Notes on an antibody Fv against a bacterial integrase

The target was an integrase from Gammaproteobacteria, possibly a single domain of the protein. Its site was a mostly helical surface near the start of the chain, mixing leucines with polar residues and several arginines.

Target sequence: MKPLLLEIHRITNGYARKGGKDNRAQQQRRMLAFGEFCIAQGAHSLGQVGGKHVIRYYRSEPMAELSDRTREAHYYALKQLWKLAEKQGCPPKPFTAERRQLPKQNR

Starting Fv: VH: EVQLVESGAEVVKPGASVKMSCKASGYTFTDHTMHWIKQTPGQGLEWIGAIVPRYDITSYTQKFKVKATLTSDKSSSTAYMQLSSLTSEDSAVYFCARDGDNGDWSLAYWGQGTSVTVSS VL: DIVMTQSPASLTVSLGQRATISCRASKSVYYLKKNFLHWYQQRPGQPPKLLIYLASNLASGVPARFNGSGSGTDFTLNIHPVEEEDAATYYCQHSVRVPLTFGSGTKLEIK

Predicted structure:
Amino acid sequence: MKPLLLEIHRITNGYARKGGKDNRAQQQRRMLAFGEFCIAQGAHSLGQVGGKHVIRYYRSEPMAELSDRTREAHYYALKQLWKLAEKQGCPPKPFTAERRQLPKQNR
Amino acid sequence: EVQLVESGAEVVKPGASVKMSCKASGYTFTDHTMHWIKQTPGQGLEWIGAIVPRYDITSYTQKFKVKATLTSDKSSSTAYMQLSSLTSEDSAVYFCARDGDNGDWSLAYWGQGTSVTVSS
Amino acid sequence: DIVMTQSPASLTVSLGQRATISCRASKSVYYLKKNFLHWYQQRPGQPPKLLIYLASNLASGVPARFNGSGSGTDFTLNIHPVEEEDAATYYCQHSVRVPLTFGSGTKLEIK
Repeated sequence: MKPLLLEIHRITNGYARKGGKDNRAQQQRRMLAFGEFCIAQGAHSLGQVGGKHVIRYYRSEPMAELSDRTREAHYYALKQLWKLAEKQGCPPKPFTAERRQLPKQNR
Repeated sequence: EVQLVESGAEVVKPGASVKMSCKASGYTFTDHTMHWIKQTPGQGLEWIGAIVPRYDITSYTQKFKVKATLTSDKSSSTAYMQLSSLTSEDSAVYFCARDGDNGDWSLAYWGQGTSVTVSS
Repeated sequence: DIVMTQSPASLTVSLGQRATISCRASKSVYYLKKNFLHWYQQRPGQPPKLLIYLASNLASGVPARFNGSGSGTDFTLNIHPVEEEDAATYYCQHSVRVPLTFGSGTKLEIK
């Protein structure tokens, strides 16, 4: 029932299983977490996923509470996902915790 | 060596459920996707669905979405398929199959098949 | 869903000759610079066995007399020279997206 997660897993699993350490497996978990978020946003395939989803993902409640270092680790996972999915360019970079602490401006 | 050993043949009545198993060995169970395939003389090979045991992710062909439930037990390296509300159309051989090493979902390893016969 | 159409449904080939099996997909199986099209051999009473993956790569232990070719929607399995042990049913399968689907099969008989 979640074709986006299977698409992500299929194209990333070769990468995730090489290298002999948990780093790539952790990147894959972050890619799948992003995929779950994209499903909640109505995406069914990687072709429907773009920079808007990434920006919304960084602003989501779980992601906004993470440290800047951890949020950056998600960025590098998504950068690898863009490469493996052959998307153009790079995903948007995350904001810093300093910017997150500013008063909300979107109404 | 990679091996997939399926549970034994089932003879069941219409309306019953059956749960079959696929015990994997010779590789890290959570590193691969397990697929299930139905074979009948009239329909050939039909992909039922797949499970990713590491993340408990499943997907099904629409025809089987209500009919089949895929689960796995990581501690025993065993995948399961339950078929519900059996009819004579469910009489078939059911295979489990593991994907290859390239992420291409070629089905490189197959179990021996579980025969299910639904008879009145 | 992508429909996989195989032809012929059956063929009979003399020992040592060439068998040619066709597989056509209703939509392209080309994705990320690869053709997600695979071939299987199934002998009676046995599970399918992977022969060719990604259109043209021989699976481990498969003899060189098996050859896969094609791209996009049109694919061919060639067996030359045909040997007695090649009597089986052959299936193509795509994996470019879910659901995975198989061709209806081609039964090869050796005379």

Residues were numbered sequentially along each chain, not by an antibody convention. All structures and binding outcomes here were computed, and none was measured. Each mutant was built on and compared with the incumbent, the best design so far.

Mutant 1. Heavy-chain Y55N, in CDR-H2, greatly reduced predicted binding. The tyrosine had rested against target H9, Q28, R29 and L32 and made a hydrogen bond to Q28. With asparagine, the Fv could not be placed reliably. A short amide probably could not fill the space that the ring had occupied. The starting design remained the incumbent.

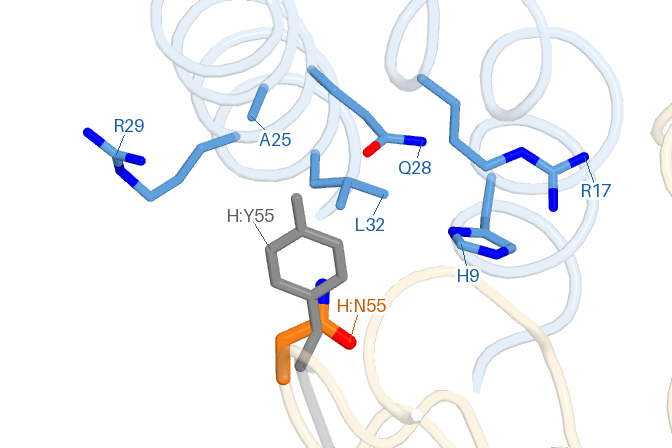
Heavy-chain Y55N beside target H9, Q28, R29 and L32, with the old side chain gray, the new one orange and target residues blue. Only one of the repeated predictions is pictured each time, with dashes for its possible hydrogen bonds; the text follows the consensus of the predictions, so the two can differ.

Mutant 2. Heavy-chain S59I in CDR-H2, with light-chain Y31I in CDR-L1, was predicted to destabilize the complex severely. The serine had touched target L6, and the tyrosine had hydrogen-bonded to target E7. The new binding geometry was uncertain. Isoleucine may have crowded the first site and could not supply the bond at the second, but the two effects were not separated. Both replacements were dropped.

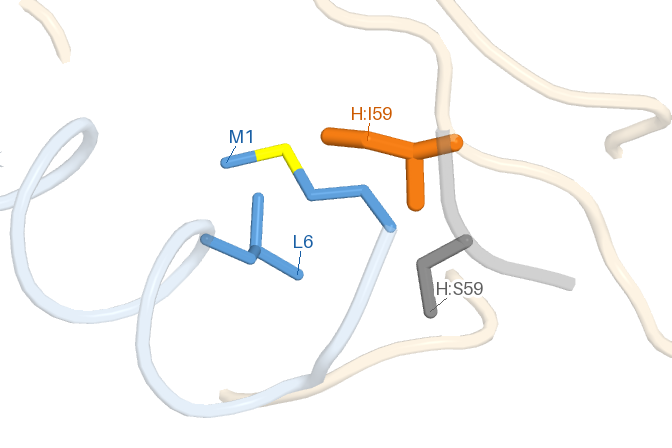
Heavy-chain S59I with target M1 and L6.

Mutant 3. With heavy-chain R54F in CDR-H2, predicted binding was reduced. The arginine had lain against target R17, close to the like charges of both R17 and R29. Phenylalanine leaned on R29 instead, while light-chain K33 gained contact with target E86. Relieving charge repulsion might have been expected to help, so the contacts did not explain the loss. Arginine was kept.

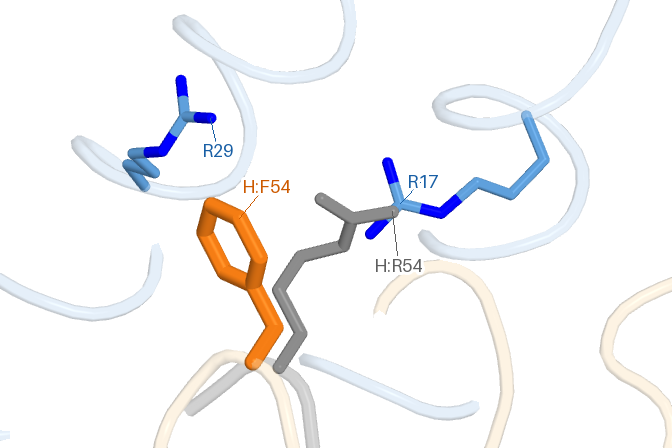
Heavy-chain R54F with target R17 and R29.

Mutant 4. Heavy-chain G103L, in CDR-H3, left predicted binding essentially unchanged. Glycine had only grazed target R10, whereas leucine reached target N13. There seemed to be room for a side chain, but little reward for a hydrophobic one on this polar patch. The incumbent stood.

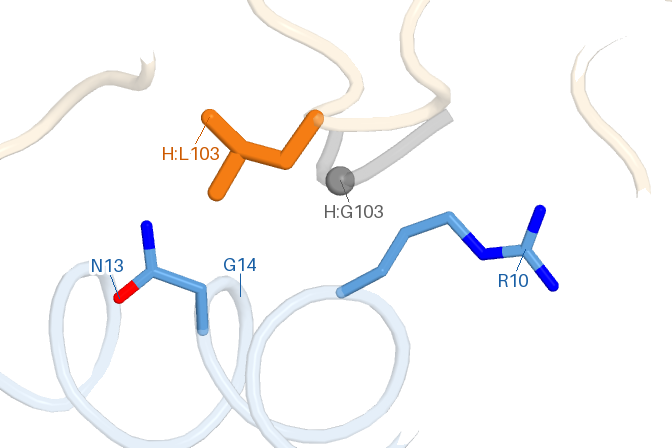
Heavy-chain G103L near target R10, N13 and G14.

Mutant 5. Light-chain Y31I and L32F, neighbors in CDR-L1, together reduced predicted binding. Phenylalanine kept the leucine's contacts with target I11, A85 and E86, and light-chain K33 also met E86. Isoleucine, however, gave up the hydrogen bond to target E7 and found no lasting partner. That lost bond was a plausible cause, although the bulkier phenylalanine could have contributed. Neither replacement was kept.

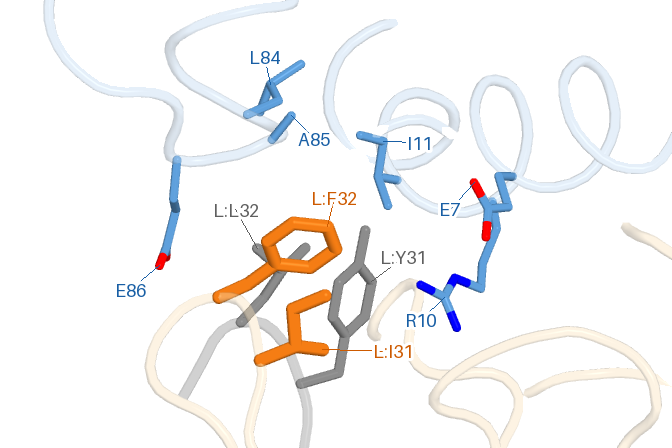
Light-chain Y31I and L32F with target E7, I11, A85 and E86.

Mutant 6. After heavy-chain R54Q, predicted binding was about the same. Glutamine removed the positive charge near target R17 and R29, but lost the packing against R17 and merely brushed R29. These effects may have canceled. Since neither neutral residue had helped, repulsion here did not appear to be a major limitation, and arginine stayed.

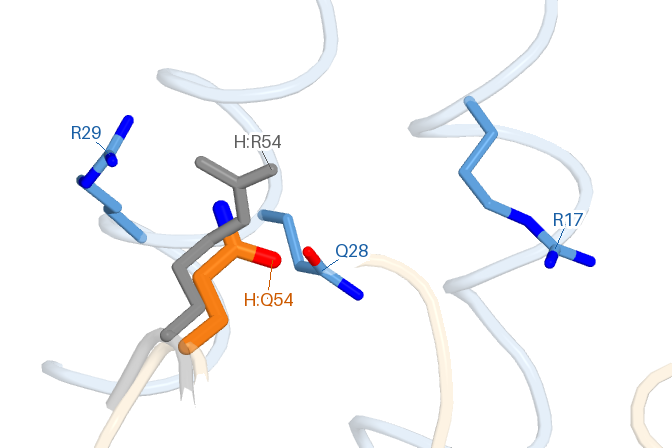
Heavy-chain R54Q with target R17, Q28 and R29.

Mutant 7. Heavy-chain L107M in CDR-H3, paired with light-chain N35H in CDR-L1, improved predicted binding. Neither position made steady contact with the target before or after. Elsewhere, light-chain K33 settled against target E86 and light-chain V98 lost contact with target P3. The K33 contact had also appeared in mutants 3 and 5, so it was a poor explanation by itself. An indirect effect on loop shape was possible, from either replacement or both. The pair was carried forward in the new incumbent.

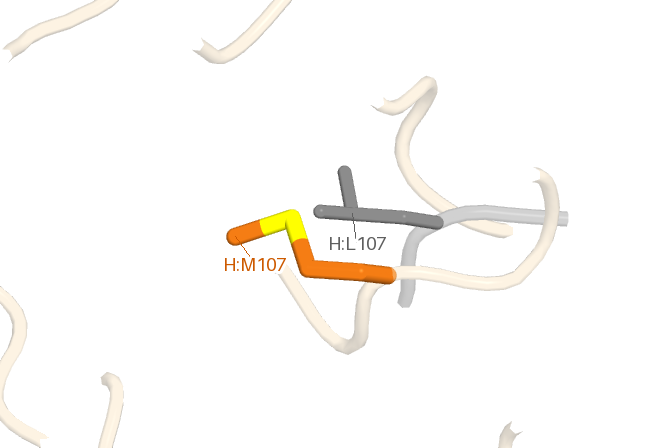
Heavy-chain L107M, with no target residue near enough to be drawn.

Mutant 8. Combining heavy-chain V52T in CDR-H2 with heavy-chain W105E in CDR-H3 sharply reduced predicted binding. Valine had sat against target H9, and tryptophan had spanned target L6 and R10. No dependable model of the new complex emerged. Glutamate could in principle pair with R10, but it offered little to cover a leucine, and threonine made the other contact more polar too. Lost hydrophobic packing was a likely cause, and the pair was discarded.

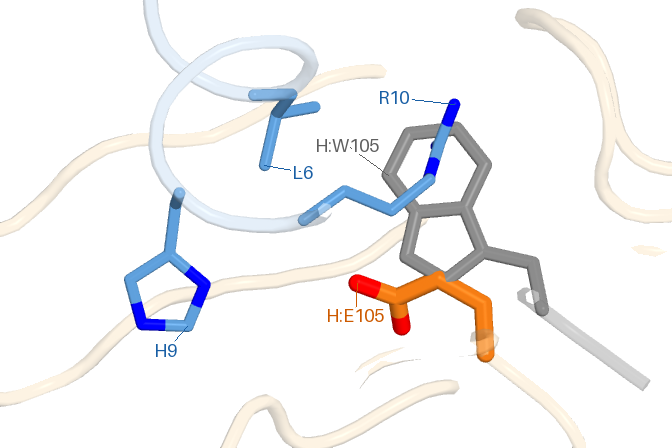
Heavy-chain W105E with target L6, H9 and R10.

Mutant 9. Heavy-chain V52I and W105Y left predicted binding roughly unchanged. Isoleucine touched target L6 as well as H9, while tyrosine still covered L6 and R10 and added a hydrogen bond to H9. Heavy-chain H32 and the backbone of heavy-chain D101 formed hydrogen bonds to target R17, and light-chain Y31 met target R10, although heavy-chain I57 lost target L6. The extra contacts brought no evident net benefit, and the incumbent was retained.

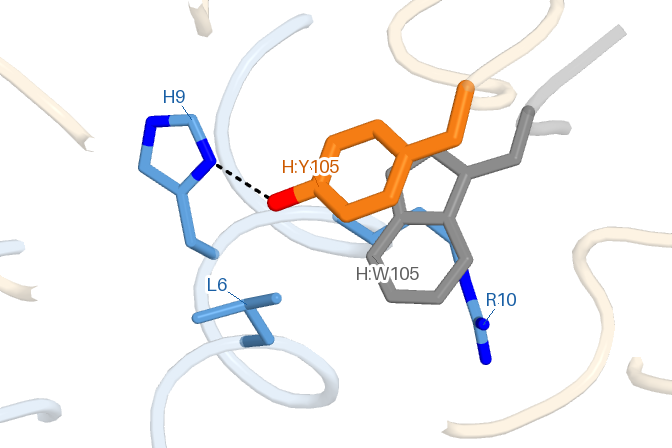
Heavy-chain W105Y with target L6, H9 and R10.

Mutant 10. Heavy-chain W105Y alone was predicted neither to stabilize nor to destabilize the complex appreciably. Tyrosine preserved the packing against target L6 and R10, this time without the bond to H9, and heavy-chain I57 again lost L6. Either aromatic ring seemed able to cover this patch. Tryptophan remained in place.

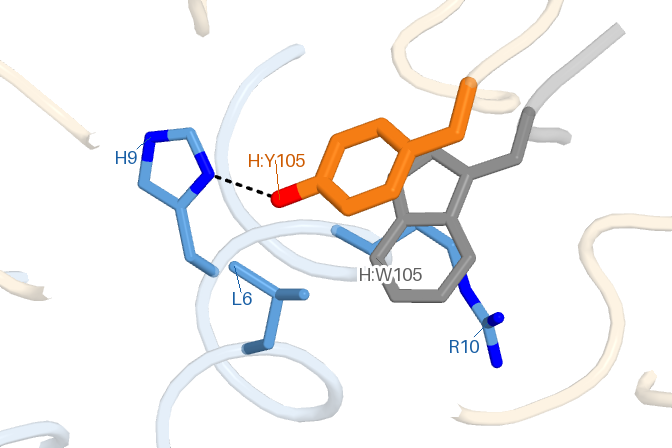
The single replacement heavy-chain W105Y beside target L6, H9 and R10.

Mutant 11. With heavy-chain Y55I and light-chain L32K, predicted binding was greatly reduced. The tyrosine had bridged target H9, Q28, R29 and L32, and the light-chain leucine had lain against target I11, A85 and E86. The new complex was too uncertain to assign contacts. Losing the ring probably mattered, as in mutant 1, but lysine may also have suited the partly hydrophobic patch poorly despite the nearby glutamate. Neither replacement was adopted.

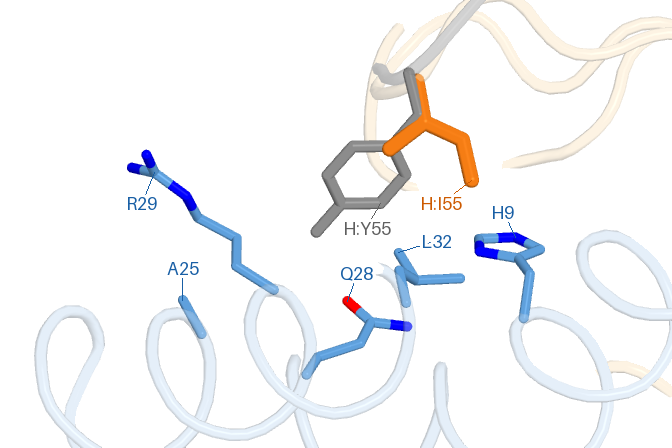
Heavy-chain Y55I among target H9, Q28, R29 and L32.

Mutant 12. Heavy-chain G103D was predicted to stabilize the complex. Where glycine had scarcely reached target R10, aspartate packed against R10 and N13, hydrogen-bonded to N13 and formed a salt bridge with target R17. The backbone of heavy-chain D101 also bonded to R17. Leucine had reached N13 without benefit, which suggested that the gain came from charge and hydrogen bonding more than from filling space. This mutant became the incumbent.

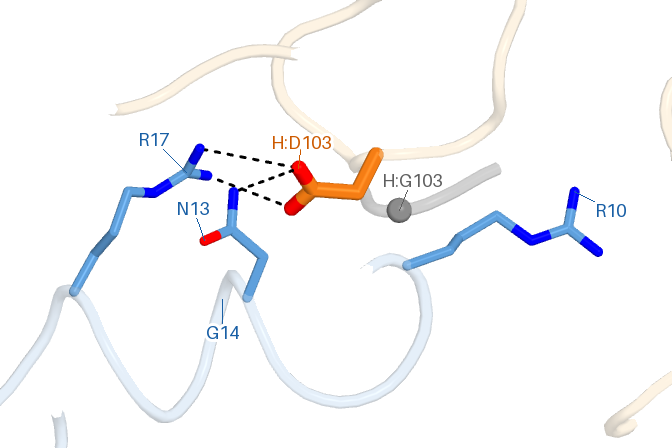
Heavy-chain G103D with target R10, N13, G14 and R17.

Mutant 13. Heavy-chain H32W in CDR-H1, together with heavy-chain V52Y, caused a large reduction in predicted binding. Tryptophan lay against target R17, which histidine had only skimmed, and tyrosine kept target H9 while adding packing and a hydrogen bond to target N13. New bonds also joined heavy-chain T33 to H9 and heavy-chain D103 to the backbone of target G14. However, heavy-chain Y55 lost its contacts with target H9 and Q28, including the hydrogen bond. The added bulk may have dislodged this important neighbor, and both replacements were dropped.

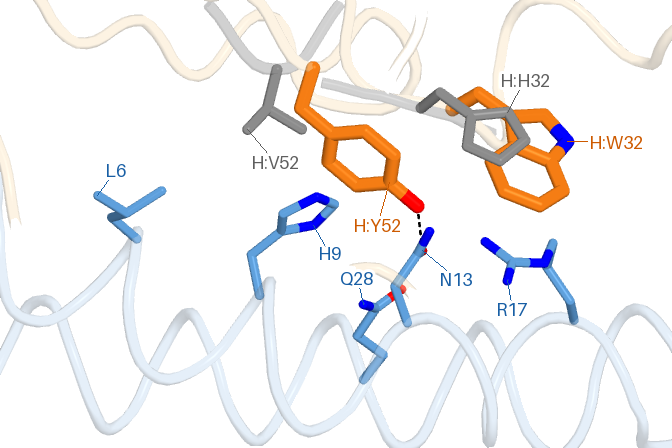
Heavy-chain V52Y and H32W with target H9, N13, R17 and Q28.

Mutant 14. On its own, heavy-chain V52T reduced predicted binding. Threonine still touched target H9, and heavy-chain D103 gained a hydrogen bond to the backbone of target G14, so no lost contact accounted for the result. Threonine resembles valine in shape, and the cost may have come from partly burying a hydroxyl in place of a methyl group. Valine was kept.

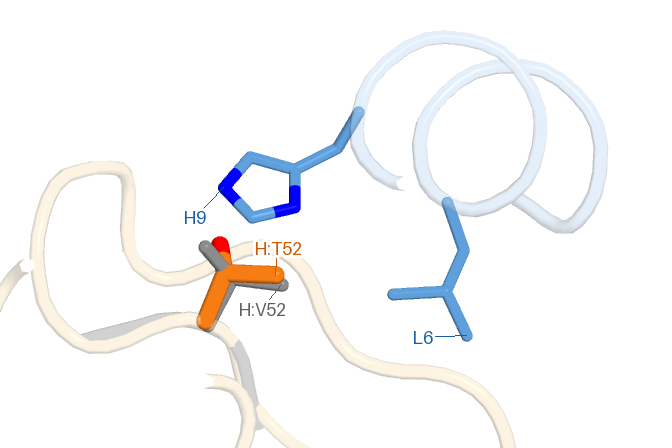
Heavy-chain V52T with target L6 and H9.

Mutant 15. With heavy-chain H32L, predicted binding was improved. Histidine had lightly touched target R17, and leucine made only glancing contact with N13 and R17. Heavy-chain K65 came against target M1 and heavy-chain W105 against target E7, while heavy-chain D31 lost a backbone hydrogen bond to R17. The leucine's own contacts explained little, though it may have helped the loops seat better. It was carried into the new incumbent.

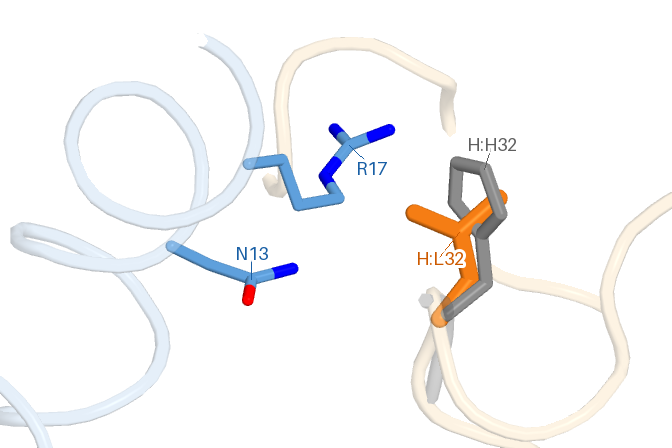
Heavy-chain H32L with target N13 and R17.

Mutant 16. Heavy-chain D103K, with light-chain F36L in CDR-L1, was predicted to destabilize the complex. Lysine kept none of the aspartate's contacts with target R10, N13 and R17, and leucine only brushed R10, where phenylalanine had packed. Heavy-chain D31 and D101 formed salt bridges with R17, though D101 lost its backbone bond to it. Heavy-chain I57 regained target L6, and heavy-chain W105 lost target E7. Charge reversal beside two arginines and loss of the ring were both plausible causes. The incumbent stood.

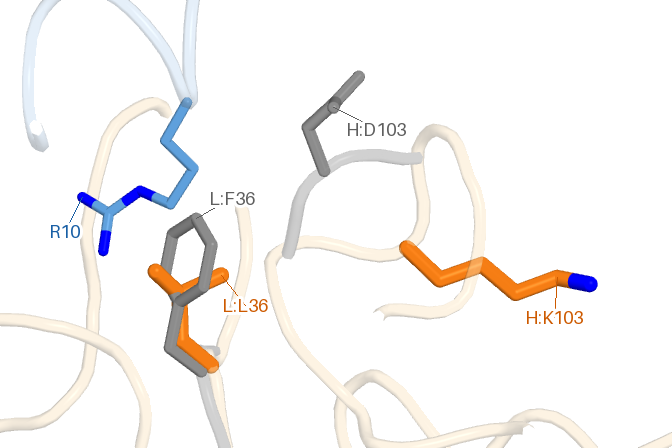
Heavy-chain D103K and light-chain F36L near target R10, with the old binder laid onto the new pose.

The best design was mutant 15, carrying heavy-chain H32L, G103D and L107M and light-chain N35H. Its predicted binding was greatly improved over the start, and its interface was modelled with confidence.

Final Fv: VH: EVQLVESGAEVVKPGASVKMSCKASGYTFTDLTMHWIKQTPGQGLEWIGAIVPRYDITSYTQKFKVKATLTSDKSSSTAYMQLSSLTSEDSAVYFCARDGDNDDWSMAYWGQGTSVTVSS VL: DIVMTQSPASLTVSLGQRATISCRASKSVYYLKKHFLHWYQQRPGQPPKLLIYLASNLASGVPARFNGSGSGTDFTLNIHPVEEEDAATYYCQHSVRVPLTFGSGTKLEIK

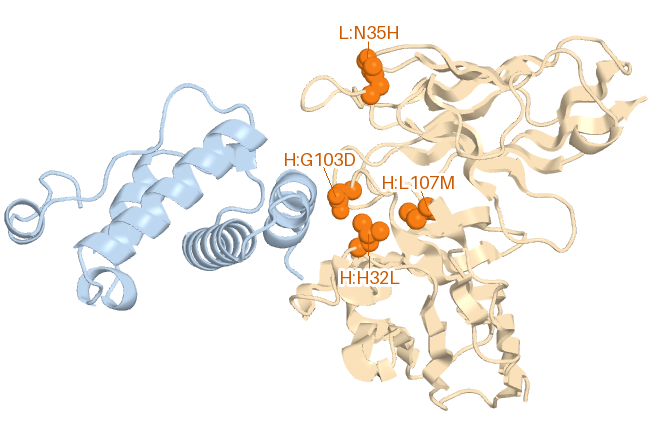
The whole final complex, with the target pale blue, the binder pale orange and side chains that differ from the start as orange spheres.

Against this target, the predictions favored tyrosine at heavy-chain 55, spanning target H9, Q28, R29 and L32, and tryptophan or tyrosine at heavy-chain 105, over target L6 and R10. They preferred aspartate at heavy-chain 103, facing target N13 and R17, and a compact hydrophobic residue at heavy-chain 52. Light-chain Y31, L32 and F36 were best retained against target E7, I11 and R10 respectively, although they were only ever replaced in double mutants. Leucine at heavy-chain 32 and the pair of heavy-chain M107 and light-chain H35 helped despite little direct contact. On the heavy chain, the predictions argued against removing the ring at 55, or placing phenylalanine at 54 or threonine at 52. Less directly, the double mutants warned against glutamate at 105, lysine at 103 and bulky rings at 32 and 52 together.